Side-chain replacements in a minibinder against a zinc ribbon protein

The target was a C4-type zinc ribbon domain-containing protein from unclassified Verrucomicrobiota.

Target sequence: MSTIVNDLFALQQILARGDSAPAAKMALIQPLRERVPPAILAHFLRSLACGRRGVSLVRHGVCSECHIRVARATIHSLARPTDLHLCESCGAFLMLAPEEMPEAVPAPTPLAPAGPRRRGRPATLVVA

Starting binder: HRRFSKEEIVERIRRILSRAPSGNPQLYEIGELLIDLIEEADEEEAEENAEYFLDVARELVERFRRRS

The two are predicted to dock like this:
Amino acid sequence: MSTIVNDLFALQQILARGDSAPAAKMALIQPLRERVPPAILAHFLRSLACGRRGVSLVRHGVCSECHIRVARATIHSLARPTDLHLCESCGAFLMLAPEEMPEAVPAPTPLAPAGPRRRGRPATLVVA
Amino acid sequence: HRRFSKEEIVERIRRILSRAPSGNPQLYEIGELLIDLIEEADEEEAEENAEYFLDVARELVERFRRRS
């Protein structure tokens, strides 16, 4: 199950093209309508109408839309995306960049026997 | 006693959007999405947020008027 903010980000990308097939657009919109109040979705559309992004990625603790630092408590909440968070400075919905999600890549030491299957890190592939 | 029905909100939005300059497909896509959201909302949510929906439509038109 994708999060609401991930679905909004995907919809933002589709709308930015300006020539999206209606079916692709509806496939994102219909699940969002079931999960999100219409006024929240309209806020997202309002940001796009103003020429801004509706969803902003947070990288290195910074909102990528306005470049202002996001509070540490908010970043922690973004790693557990149970609620929507808005940037206090620009109003975009905040989404933690996927490479910054701790649960996606738990501090992977190769000591876990993830192991019979090599990951293409320069493990001992050349040597074995 | 209701303030607006969903049909009244949608009709008002369509009138607002019809005043926008033609030729920007993003305006029409965003406008149609706004209308779809209202049509799928239940009547209570639509009525509670009617002015907000109308404001979004006005902002869409104002953005493209200023940029033309």

The structures and effects described here were computed by a structural model, and though plausible, remain unverified by measurement.

The first variant combined Q26Y in the binder's second helix with N49F and Y52W in its third. It would seem that these left predicted affinity about where it was, and the starting sequence remained the working design. Y26 traded a hydrogen bond to the backbone of target L15 for contact with target L15, A16 and L48. F49 found no lasting partner, and W52 left target A42, H43 and R46, only grazing L45. The binder shifted, and gains and losses may have cancelled.

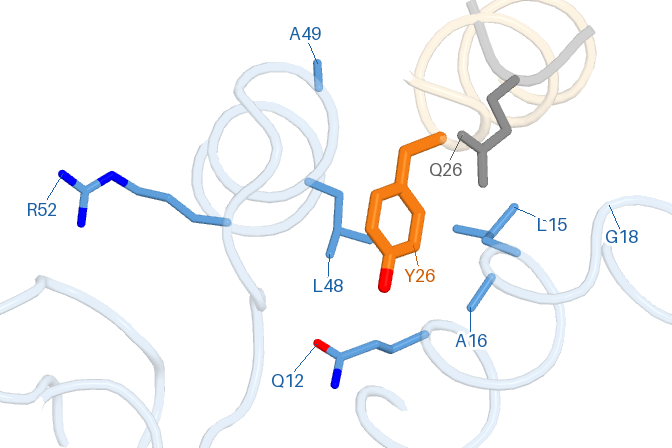
Q26Y near target L15, A16 and L48, with the old side chain gray, the new one orange and target residues blue. Throughout, dashed lines are the polar contacts of just the one model drawn; a bond that most other predictions lack is treated as absent in the text.

E59W, in the third helix, lowered predicted affinity and was set aside. The glutamate had formed a salt bridge with target R46, which tryptophan cannot do. The model could not place this variant reliably, so blaming the lost charge pair is an inference.

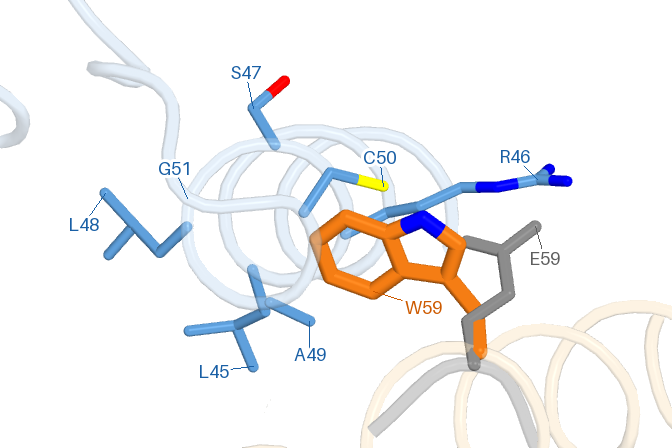
E59W, overlaid on the earlier pose, near target R46, A49 and C50.

Taken alone, E29Y in the second helix was predicted to tighten binding, and it entered the working design. The glutamate had touched target L15 and G18. The tyrosine lay along target G18, D19 and S20 and hydrogen-bonded to the G18 backbone, while binder I30 picked up target L48. This apparently outweighed the contacts that binder A41 and E45 lost with target P38.

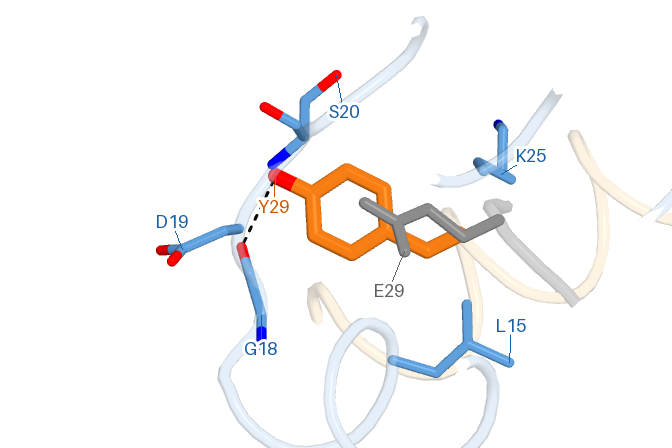
E29Y beside target L15, G18, D19 and S20.

The form carrying E40D in the second helix, with V56I and R63N in the third, was predicted to grip more tightly, and all three were kept. E40 had touched target M26 and hydrogen-bonded to Q30 and R33, whereas D40 made a salt bridge with R33. I56 kept valine's contact with target R46 but not L45, and N63 moved from target C50 and G51 to A49. The charge pair is an attractive explanation, but no replacement was tested separately. In this design, binder Y29 lay against target L15, P22, K25, M26 and I29.

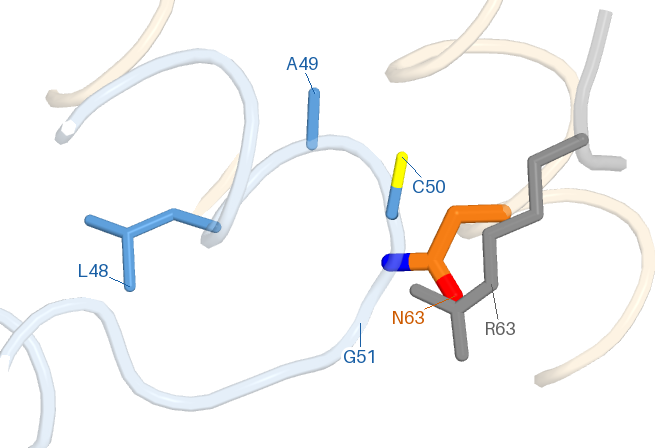
R63N near target A49, C50 and G51.

D40W appeared to leave computed affinity much lower and was dropped. Tryptophan rested against target I29 and R33, but the salt bridge was gone, and binder Y29 slid from target L15, M26 and I29 toward G18 and D19. The ring probably cost both a charge pair and good packing farther along the helix.

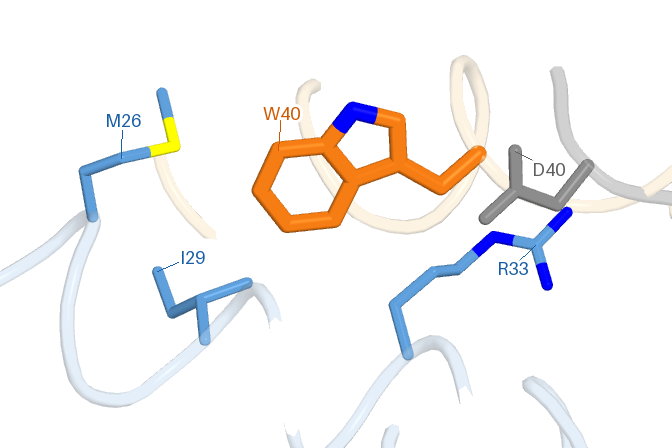
D40W with target M26, I29 and R33.

Next came L37I in the second helix, with Y52F and R66M in the third. Together they cut predicted affinity sharply and were discarded. Binder L37 had sat against target P38, L41 and A42, Y52 against A42 and R46, and R66 had only brushed C50. Isoleucine branches closer to the backbone and might fit leucine's site poorly, but with no dependable pose, the culprit stayed unclear.

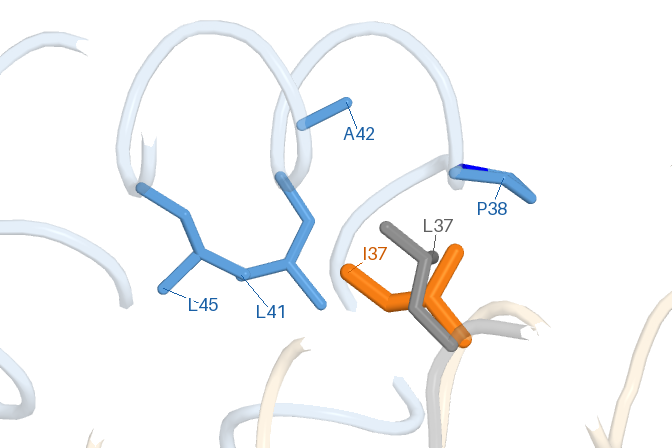
L37I, overlaid on the earlier pose, facing target P38, L41 and A42.

On its own, the Y52R variant was predicted to bind less tightly than the working design, which stayed unchanged. The tyrosine had covered target A42 and R46, while arginine made no persistent contact. A positive charge beside target R46 is plausibly a poor substitute for a ring that can lie against it.

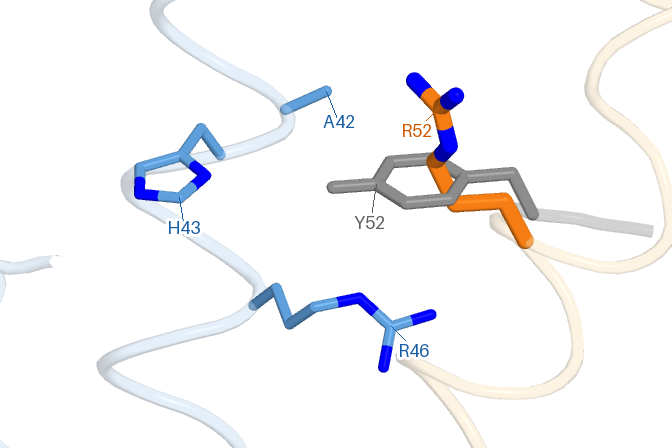
Y52R near target A42, H43 and R46.

The Y29T, L37I and E59Y form was expected to grip far less tightly and was not kept. It shortened the side chain lying between target L15 and M26, reshaped the one against target P38, L41 and A42, and removed the acid paired with target R46. Any of these could have hurt, and the model gave no trustworthy placement to distinguish them.

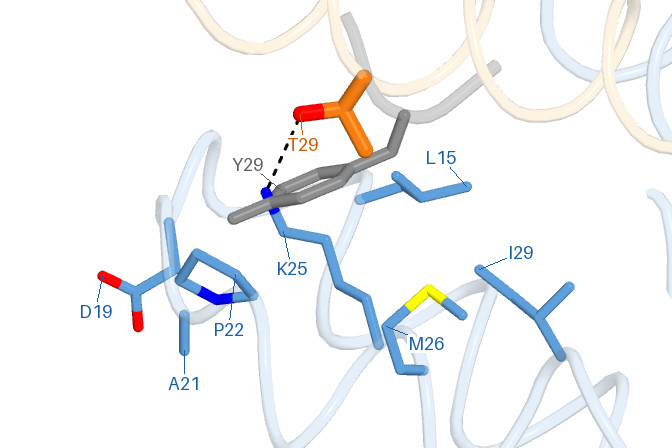
Y29T with target L15, P22, K25, M26 and I29.

L37S seemed to leave modelled affinity lower, so leucine stayed. Serine only skimmed target R33, P38 and L41, and lost A42, while binder Y29 let go of target I29. A small polar side chain presumably could not fill the nonpolar patch that leucine had covered.

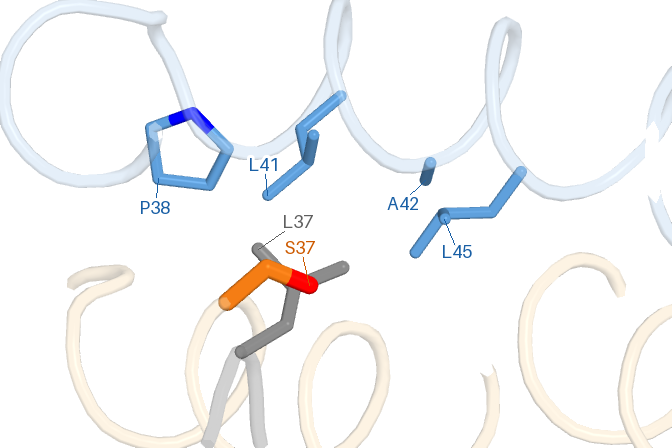
L37S facing target P38, L41 and A42.

Y29L raised predicted affinity and joined the working design. Leucine touched the same target residues as tyrosine, namely L15, P22, K25, M26 and I29, and binder E59 gained contact with target A49. The contacts say little about why, though leucine may fit this largely hydrophobic hollow more comfortably than a ring.

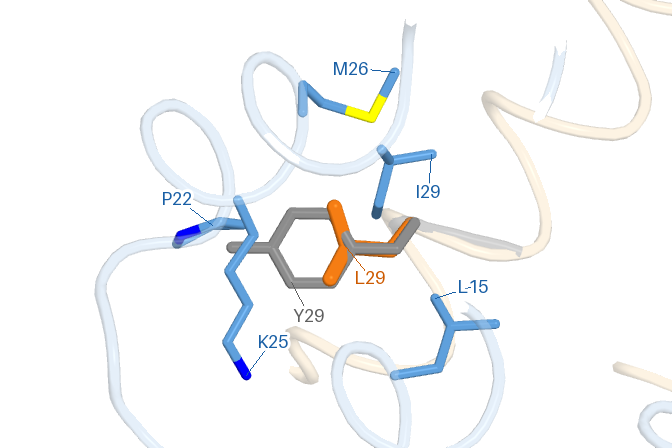
Y29L among target L15, P22, K25, M26 and I29, with the old binder overlaid on the new pose.

By itself, P25D in the second helix was expected to weaken binding greatly, and it was rejected. The proline had only grazed target D19, and the variant had no reliable docking, so contacts do not explain the size of the loss. Aspartate might repel target D19, or proline might help shape the start of the helix.

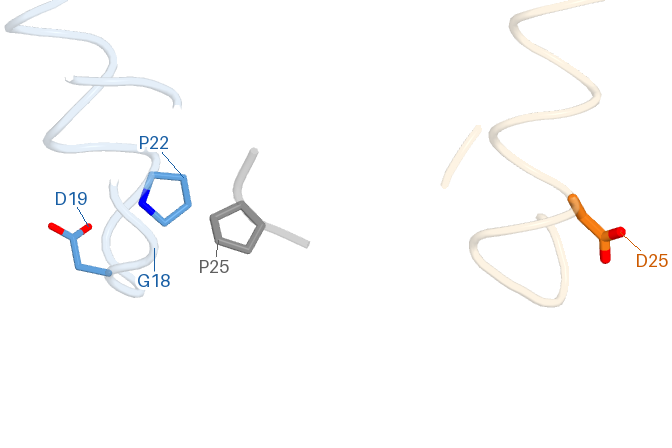
P25D, overlaid on the earlier pose, near target G18, D19 and P22.

The form with Q26E, E59D and, in the loop between the second and third helices, D42P was modelled as gripping more tightly. It became the working design. E26 touched target L15 more lightly than glutamine had, and binder position 42 had no stable target contact before or after. D59 preserved the salt bridge to target R46 and the contacts with A49 and C50. Binder N63 gained a hydrogen bond to the backbone of target L48, while Y52 lost target R46. The new bond or a stiffer loop might have helped, but the credit cannot be divided.

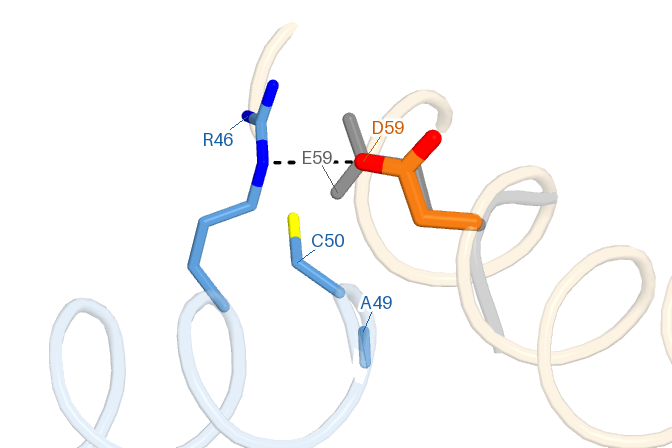
E59D with target R46, A49 and C50.

E7R in the first helix, with P25D and D36M in the second, appeared to leave predicted affinity far lower, and none was retained. Binder E7 had made no regular target contact, P25 had brushed target P22, and D36 had leaned on target R33. No convincing pose emerged. P25D had already been damaging alone and could account for this, so little was learned about the other two.

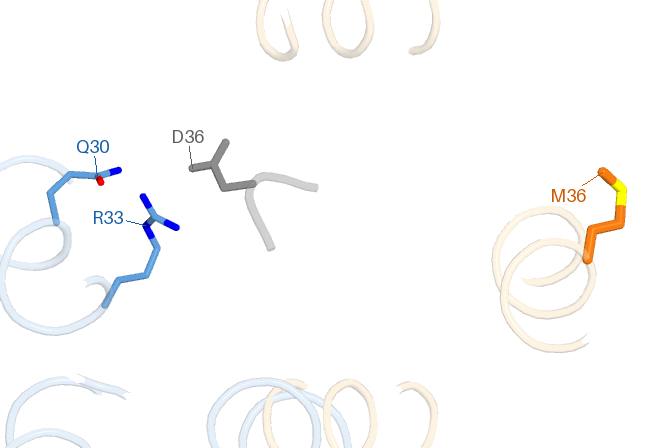
D36M, overlaid on the earlier pose, near target Q30 and R33.

E26M, L29I and I30K, all in the second helix, together lowered predicted affinity steeply and were set aside. M26 sat more firmly against target L15, but binder I29 missed target I29, which leucine had reached. K30 hardly met target L15, L45 and L48, whereas isoleucine had nestled against L15 and L48. Binder N63 also lost its hydrogen bond. A charge facing those leucines is a likely liability, though it was not isolated.

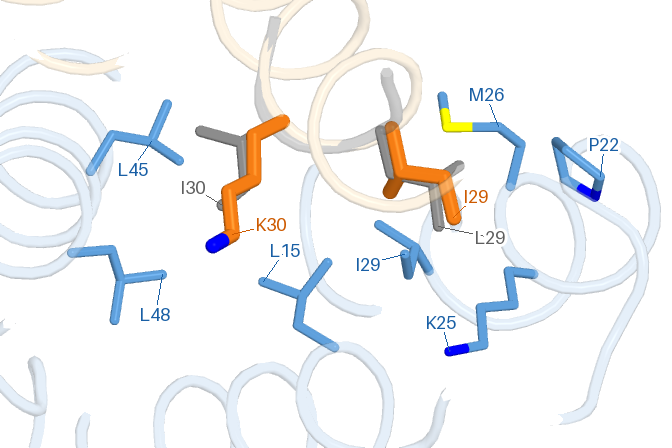
L29I and I30K with target L15, P22, M26, I29, L45 and L48.

The single replacement L29F was predicted to loosen binding, and leucine was retained. Phenylalanine kept target P22, K25, M26 and I29 but lost L15. Binder Y28 also left target P22, and N63 lost its bond to the target L48 backbone. As with tyrosine, a ring seemed to suit the hollow less well than leucine.

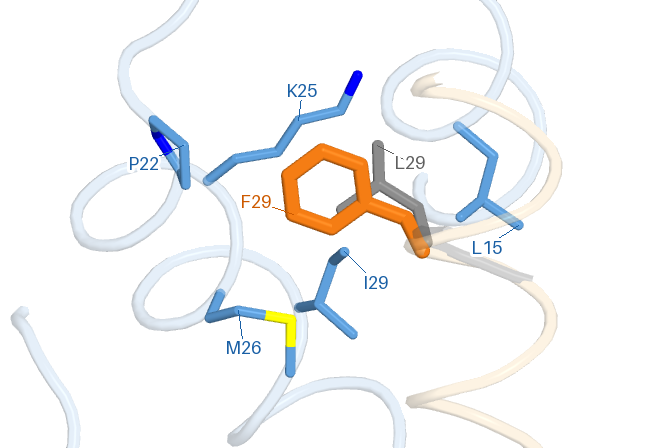
L29F among target L15, P22, K25, M26 and I29, with the old binder overlaid on the new pose.

The form combining E26I and L29M with L60M in the third helix was predicted to grip much less tightly and was not adopted. Binder E26 had grazed target L15, L29 had occupied the hollow beside it, and L60 had rested on target A49. Flexible methionines may have packed less well than the leucines, but the pose was too uncertain to tell.

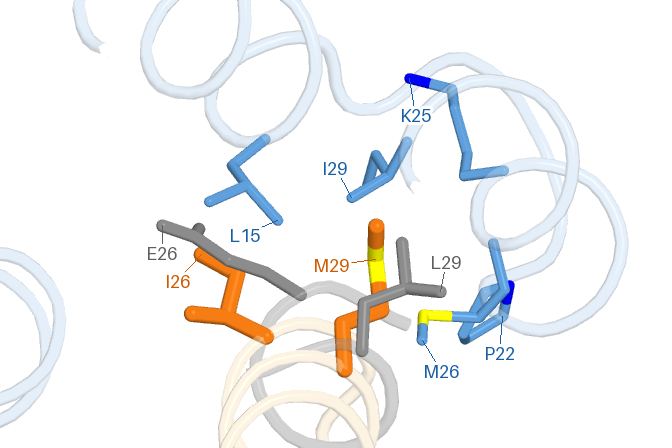
L29M and E26I near target L15, P22, K25, M26 and I29.

The best design overall carried Q26E, E29L, E40D, D42P, V56I, E59D and R63N. Its interface was modelled with confidence, and it was predicted to bind far better than the starting binder.

Final binder: HRRFSKEEIVERIRRILSRAPSGNPELYLIGELLIDLIEDAPEEEAEENAEYFLDIARDLVENFRRRS

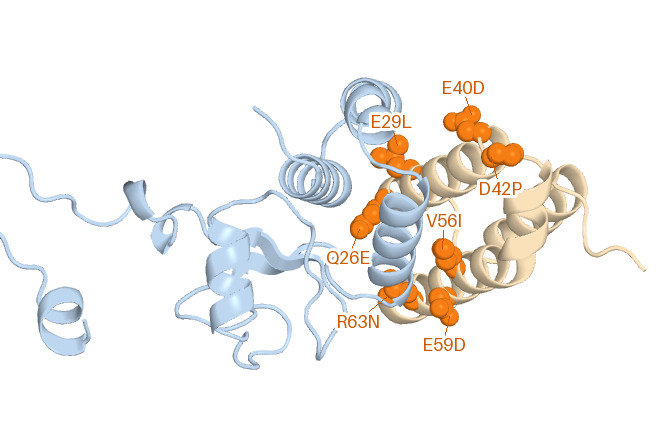
The final complex, with the target pale blue, the binder pale orange and the side chains that differ from the start as orange spheres.

For this target, the predictions favored a hydrophobic stripe along the binder's second helix. Leucine did best at position 29, against target L15, P22, K25, M26 and I29, and outdid serine at 37, against target P38, L41 and A42. Binder I30, L33 and L34 completed the stripe over target L15, I29, L45 and L48, though none was varied alone. The predictions also favored acids at binder positions 40 and 59, paired with target R33 and R46, and aspartate served at both.

Along the binder's third helix, the favored design placed Y52 on target A42, I56 on R46 and L60 on A49, with N63 hydrogen-bonded to the L48 backbone. The predictions argued against tryptophan in place of either acid, aromatic rings in place of L29, a small polar residue at 37, arginine at 52 and aspartate in place of P25. Isoleucine at 37 and lysine at 30 were suspect too, but appeared only alongside other replacements.